# Tuning a nanobody against a response regulator receiver protein

An arginine on a helix of the target offered its long, positively charged side chain to the backbone of a nanobody's CDR3 loop. The target was a response regulator receiver protein from Bacteroidota, possibly a single domain of it, and the binder was a 117-residue nanobody (VHH). Every structure described here, and every gain, loss or neutral effect, is a computational estimate rather than a measurement.

Target sequence: MKEVSILYICRNADIVDTMVRVINKTENWKGVGVQTDDQAMEIFSENNFDIILLGSGIEDASEKRLRSYFTSRCEDVIVIQHYGGGSGLLQTEILQALSQKE

Starting nanobody: QVQLQESGGGLVQAGGSLRLSCAASGSSISDSQVGWYRQAPGKQRELVAVIAKGITWLADSVKGRFTISRDNAKNTVYLQMDSLRPEDTAVYYCNANIVELDSGSYWGQGTQVTVSS

Predicted structure:
């Protein structure tokens, strides 16, 4: 299975910490987590990502801005809204999104 | 016990260079997200660089002057700081999200960087 690169964005630092640990502990996944829109856009411009994962607390205006920014620069990137505060369904959500891309 | 220890700070003239080290003990940081933050007097702590599993980022304020790298054999992350400016003066902290642990992030004690004009 090819390596999956994930950018995680969430306003809550503790949730970012938890999600990034889960992502980087997962075989064939690599990820980075940030809290602000500007950090996310800067990291995206310098790296390649398969998945952008929007965490809880991301405002509707930010979601629209981020989706527009990422998709205008990479048509293949998948942007997912991850609802809820934990990592319990993360693997299912990622695998489902990747299967749709095939 | 997981510990992070920063080193490499000091006094340097504008235009000079320093290399900061964040050495981890008690657990591997090879797959972990490690960030360098800085805090100048009277200001909030700001993130200036991140290295994660195959991913790096530098804030616009330091891009082109700073470089972040990892040496897994030494369990250490480096921040190479070139073309230093007086506005880079701050206490620099490393923060690590340890993959092998179920608890929060870990912080070093900080190392002072002072850039004279």
């Amino acid at each position: 299975m090819k390596e999956v690169s994930i950018l995680y964005i969430c306003r809550n630092a503790d949730i970012v910490d938890t999600m990034v640990r889960v992502i980087n502990k997962t075989e064939n996944w690599k990820g980075v987590g940030v809290q602000t829109d500007d950090q996310a856009m800067e990291i995206f411009s310098e790296n390649n990502f398969d998945i952008i994962l929007l965490g809880s607390g991301i405002e509707d205006a930010s979601e629209k801005r981020l989706r527009s920014y990422f998709t205008s620069r990479c048509e293949d990137v998948i942007v997912i809204q991850h609802y809820g505060g934990g990592s319990g369904l993360l693997q299912t959500e990622i695998l489902q999104a990747l299967s749709q891309k095939e | 016990q997981v510990q992070l220890q920063e080193s490499g700070g000091g006094l340097v003239q504008a235009g000079g260079s320093l290399r900061l080290s964040c050495a981890a003990s008690g657990s591997s940081i090879s797959d972990s997200q490690v960030g360098w933050y800085r805090q100048a007097p009277g200001k909030q702590r700001e993130l200036v660089a991140v290295i994660a599993k195959g991913i790096t980022w530098l804030a616009d304020s330091v891009k082109g002057r700073f470089t972040i790298s990892r040496d897994n054999a030494k369990n250490t992350v480096y921040l190479q700081m070139d073309s230093l400016r007086p506005e880079d003066t701050a206490v620099y902290y490393c923060n690590a999200n340890i993959v092998e642990l179920d608890s929060g992030s870990y912080w070093g004690q900080g190392t002072q960087v002072t850039v004279s004009s």

Residues are numbered sequentially along each chain, without an antibody numbering scheme. In the starting model, CDR3 lay against the target helix bearing Asp17, Val20, Asn24, Lys25 and that arginine, Arg21. CDR1 and CDR2 covered the target strand from Trp29 to Gly33, and CDR2 also reached a second helix around Glu42. Each candidate carried one substitution and was compared with the parent, the best design up to that point.

## 1. G104S

G104S, in CDR3, was far inferior to the starting design by the score. The binder's Gly104 had only grazed the target's Asp17 and Arg21, yet the serine candidate could not be placed with confidence. The loop may have needed glycine's small size or its freedom to adopt unusual backbone angles.

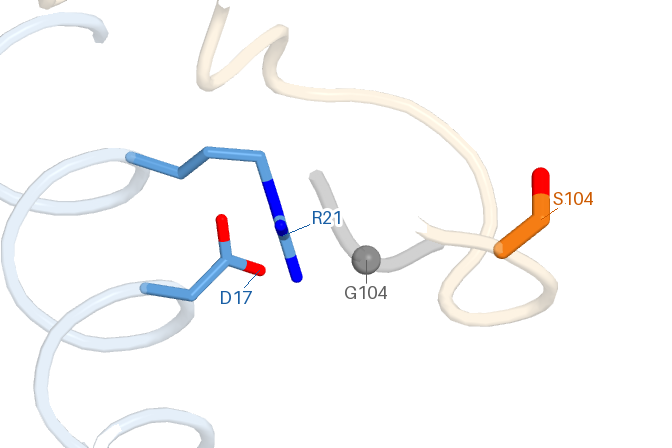
G104S laid onto the parent's pose near the target's Asp17 and Arg21, with the old side chain in gray, the new one in orange and target residues in blue. The close-ups each come from a single predicted structure, whose polar contacts are dashed; only those that persist from model to model count as bonds in the text.

## 2. S103D

With S103D, also in CDR3, predicted affinity fell sharply. The binder's Ser103 had hydrogen-bonded through its backbone to the target's Arg21, and the aspartate candidate gave no reliable pose. An acid beside an arginine looks attractive on paper, and the contacts did not explain the drop.

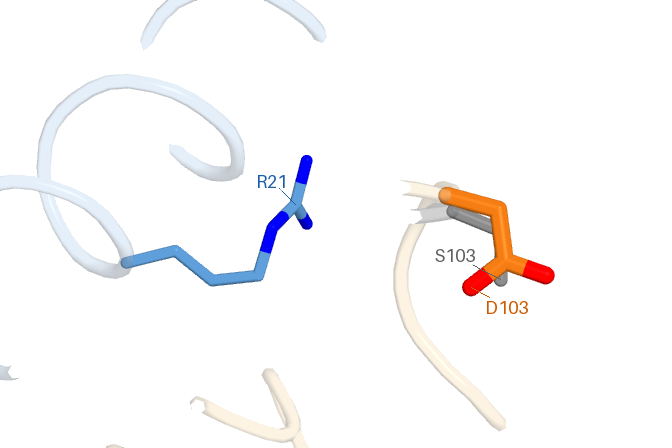
S103D beside the target's Arg21.

## 3. A52V

The CDR2 substitution A52V was computed to be favorable. The binder's Ala52 had rested on the target's Val32, while valine kept that contact and also reached Gly31. A glycine leaves room above a strand, and a slightly larger hydrophobic group plausibly filled it. This candidate became the parent.

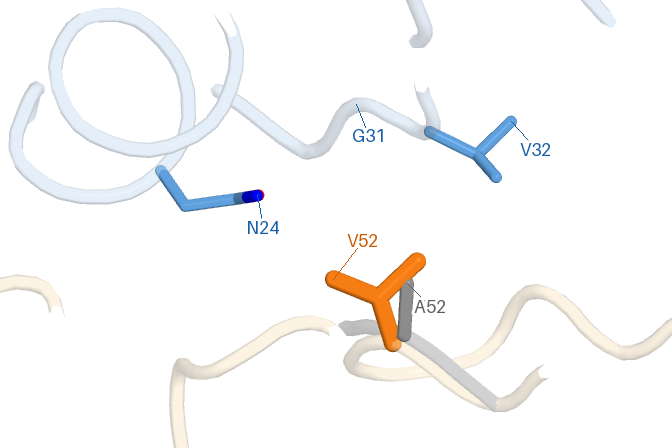
A52V with the target's Asn24, Gly31 and Val32.

## 4. K53L

K53L, in CDR2, was computed to be strongly unfavorable. The binder's Lys53 had lain against the target's Asn24 and Lys30 and donated hydrogen bonds to the backbone of Asn24 and Trp29. With leucine, no dependable complex emerged. Leucine is shorter and has no amino group, so it probably could not replace this polar anchor.

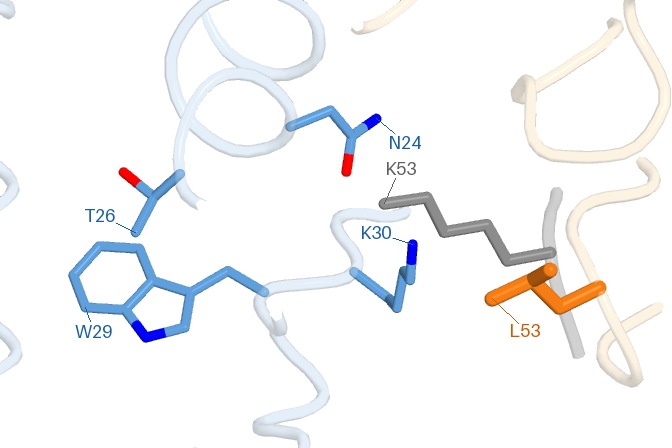
K53L among the target's Asn24, Thr26, Trp29 and Lys30.

## 5. D31Q

D31Q, in CDR1, left predicted affinity about level. Like the binder's Asp31 before it, glutamine only brushed the target's Asn24, suggesting that charge mattered little at this edge. The binder's Ile55 lost its contact with the target's Gly31 at no evident cost. The parent was retained.

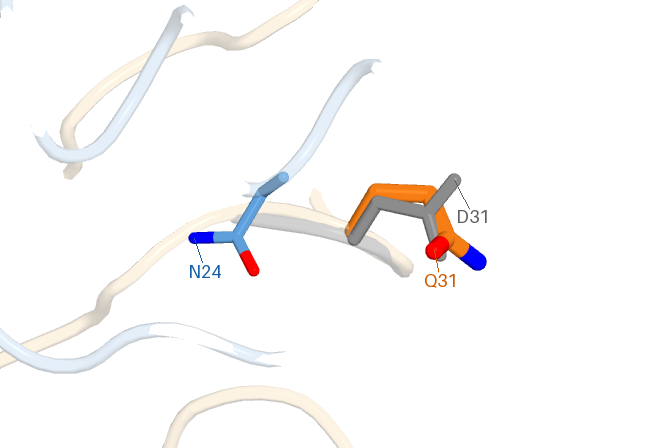
D31Q next to the target's Asn24.

## 6. S103M

S103M was neutral by the score. In the Val52 parent, the binder's Ser103 made only glancing contact with the target's Arg21, and methionine did no more. Elsewhere, the binder's Val52 and Lys63 stopped packing against the target's Gly31 and Glu46, respectively. The substitution was not kept.

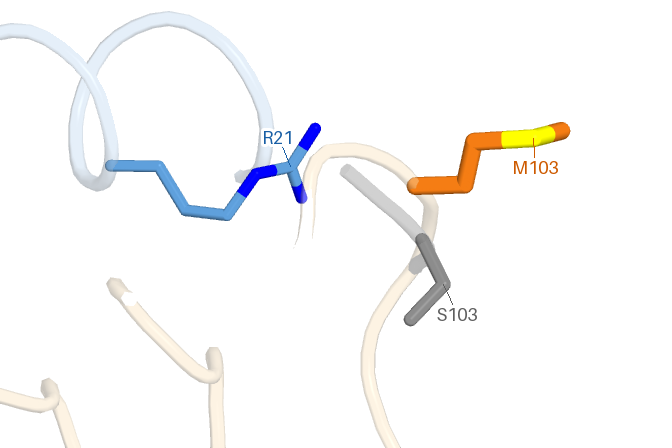
S103M near the target's Arg21.

## 7. S103F

Predicted affinity dropped steeply with S103F. Where the binder's serine had skimmed the target's Arg21, phenylalanine left the placement of the nanobody uncertain. A rigid ring may have been harder for the loop to accommodate than flexible methionine, although so faint an original contact offered little evidence.

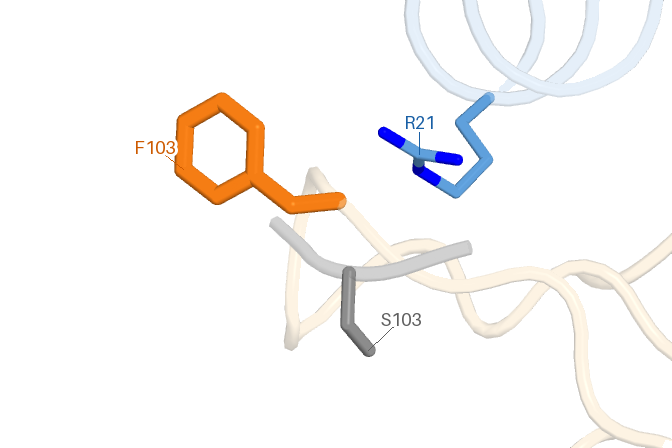
S103F alongside the target's Arg21.

## 8. I55F

I55F, in CDR2, proved markedly inferior by the score. The binder's Ile55 had nestled among the target's Lys30, Gly31, Val32 and Phe49, and the phenylalanine candidate yielded no trustworthy pose. Both side chains are hydrophobic, so the likely problem was shape, with a broad ring overfilling a space that suited isoleucine.

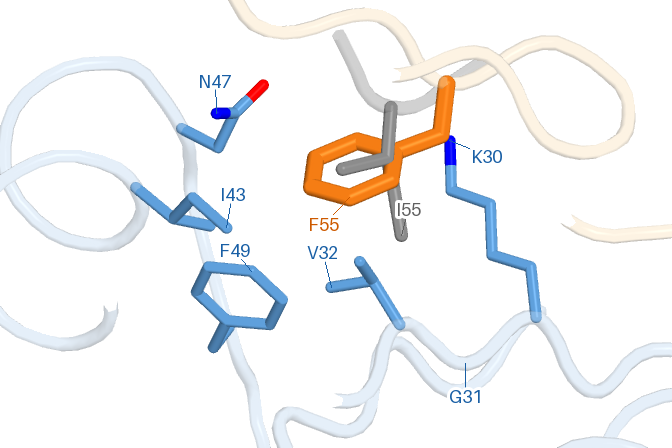
I55F with the target's Lys30, Gly31, Val32, Ile43, Asn47 and Phe49.

## 9. V99F

The CDR3 substitution V99F was computed to be highly unfavorable. The binder's Val99 had sat against the target's Asn24, whereas phenylalanine leaned on Arg21 instead. The backbone hydrogen bond from the binder's Leu101 to that arginine disappeared. The ring may have gained its new contact by disturbing the loop's hold on Arg21.

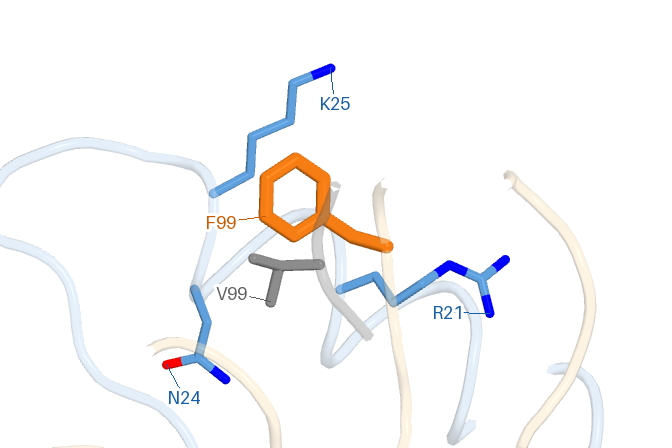
V99F near the target's Arg21, Asn24 and Lys25.

## 10. D31N

Predicted affinity hardly moved with D31N. The binder's new asparagine remained at the fringe of the target's Asn24, just as aspartate and glutamine had. The bond between the binder's Leu101 backbone and the target's Arg21 vanished here too, so its loss alone was unlikely to explain the V99F result. The parent stayed unchanged.

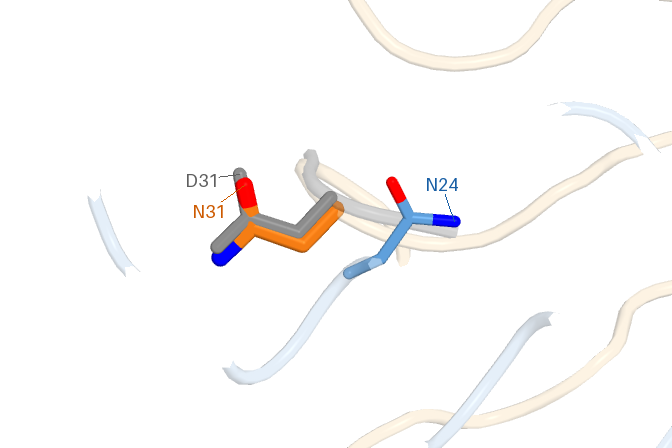
D31N beside the target's Asn24.

## 11. S103E

S103E was computed to be essentially neutral. The binder's glutamate, like its serine, scarcely reached the target's Arg21 and formed no salt bridge, while the binder's Val52 lost contact with the target's Gly31. Opposite charges in the same neighborhood did not guarantee a pairing, and the substitution was set aside.

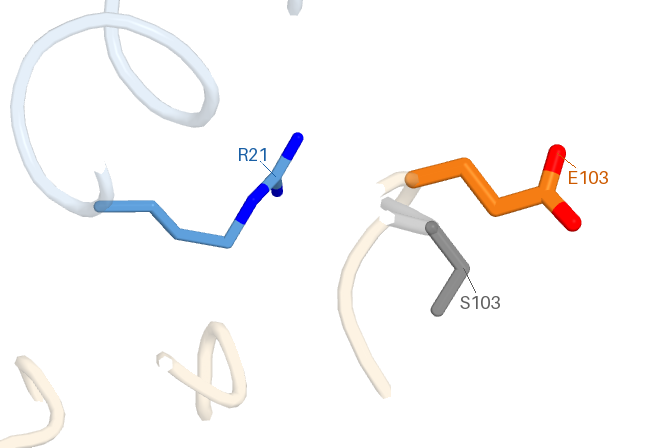
S103E close to the target's Arg21.

## 12. S103D

S103D, now made in the Val52 parent, was comparable to that parent by the score. The binder's aspartate had at most a marginal contact with the target's Arg21, as serine did, and the binder's Lys63 no longer packed against the target's Glu46. It was not adopted.

The same substitution had been strongly unfavorable in the starting design, where the backbone at this position bonded to Arg21. The contrast could reflect a changed loop arrangement or variability in the prediction. Either way, an outcome in one parent did not automatically transfer to another.

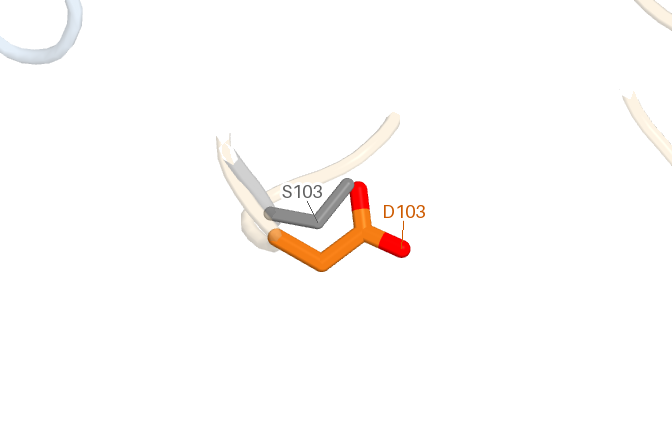
S103D, with no target residue near enough to be drawn.

## 13. Q33F

Q33F, in CDR1, caused a large fall in predicted affinity. The binder's Gln33 had packed against the target's Val20 and Val32 while hydrogen-bonding to the backbone of Gly33. The phenylalanine candidate had no convincing pose. Although the valines might seem to invite a hydrophobic partner, the ring probably crowded them, and it could not supply the hydrogen bond.

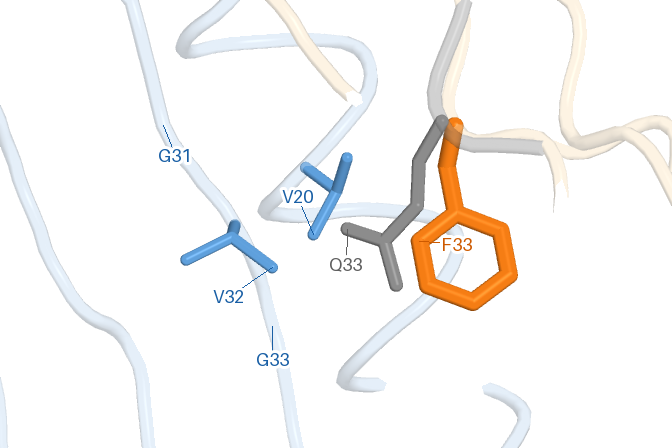
Q33F laid onto the parent's pose, with the target's Val20, Gly31, Val32 and Gly33.

## 14. N97I

Predicted affinity rose with N97I, in CDR3. The binder's Asn97 had hydrogen-bonded to the side chain and backbone of the target's Asp17 and packed against Asp17 and Arg21. Isoleucine gave up those bonds and settled against Asp17 and Val20, while the binder's Val52 lost contact with the target's Gly31.

Exposed hydrogen bonds compete with water, so covering the hydrophobic Val20 may have been worth more than the bonds surrendered. This candidate, carrying both A52V and N97I, became the parent.

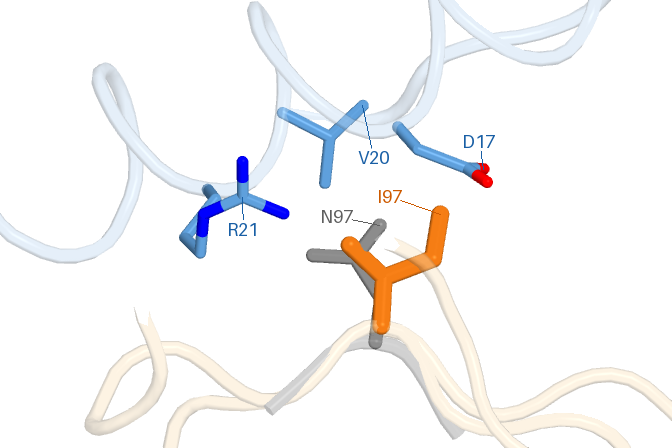
N97I with the target's Asp17, Val20 and Arg21.

## 15. V50A

V50A, in CDR2, was much inferior to the new parent by the score. The binder's Val50 had touched the target's Val32 only lightly, and alanine made no consistent target contact. So small a loss did not account for the drop, and valine may also have supported neighboring binder side chains.

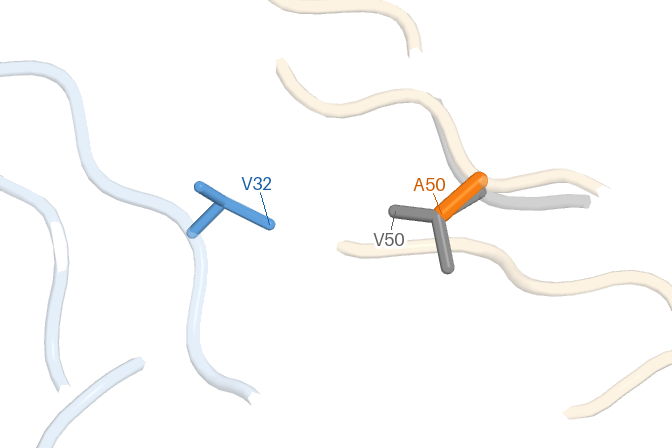
V50A near the target's Val32.

## 16. S105L

S105L, in CDR3, was computed to be very unfavorable. The binder's Ser105 had hydrogen-bonded to the target's Asp17, which leucine merely grazed. The parent's bond between the binder's Gly104 backbone and the target's Arg21 was also lost. With Asn97 already replaced, the serine hydroxyl may have been an especially useful partner for the acid.

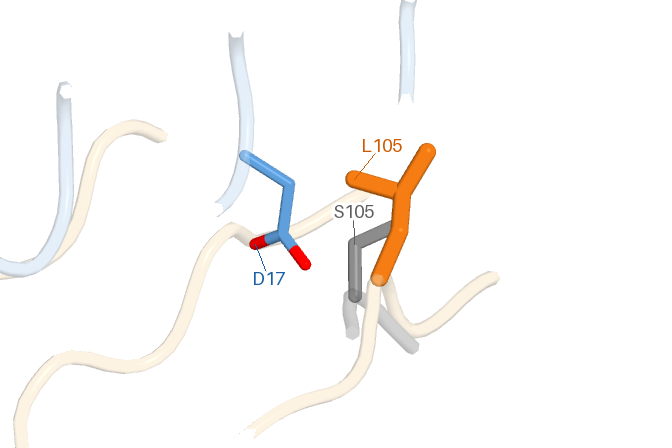
S105L beside the target's Asp17.

## The resulting design

The best design overall combined A52V and N97I. It was superior to the starting nanobody by the score, and its predicted interface was moderately confident.

Final nanobody: QVQLQESGGGLVQAGGSLRLSCAASGSSISDSQVGWYRQAPGKQRELVAVIVKGITWLADSVKGRFTISRDNAKNTVYLQMDSLRPEDTAVYYCNAIIVELDSGSYWGQGTQVTVSS

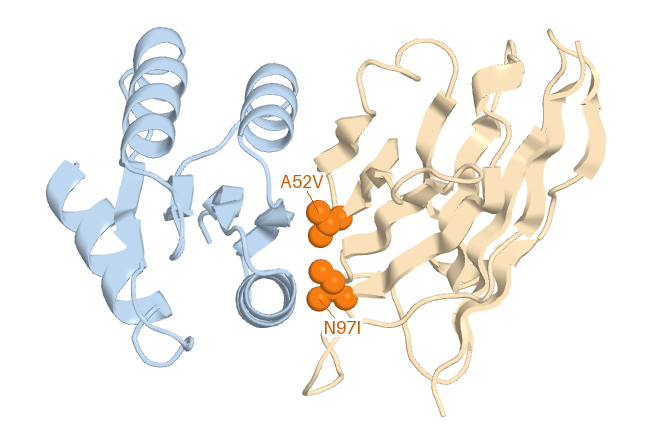
The whole final complex, with the target in pale blue, the binder in pale orange and the side chains that differ from the start as orange spheres.

## What this target wants from a binder

The predictions favored branched aliphatic side chains over the target's hydrophobic patches: the binder's Val52 on Val32, Ile97 on Val20, and Ile55 between the strand and Phe49. They also favored keeping the binder's Val50 and Val99, along with Gln33 and Lys53, whose long polar side chains reached the target's backbone.

In the final model, the target's Arg21 bonded to the backbone of the binder's Leu101, Asp102 and Gly104, and the target's Asp17 accepted a hydrogen bond from the binder's Ser105. The predictions favored preserving that glycine and serine. The binder's Trp57 lay on the target's Gln39, Glu42 and Ile43, and its Asp102 and Lys63 formed salt bridges with the target's Lys25 and Glu46, respectively, though none of these binder positions was varied.

Binder positions 31 and 103 offered no predicted gain from the substitutions tried. Above all, the predictions argued against phenylalanine at binder positions 33, 55, 99 and 103, and against replacing the polar anchors at 53 and 105 with leucine.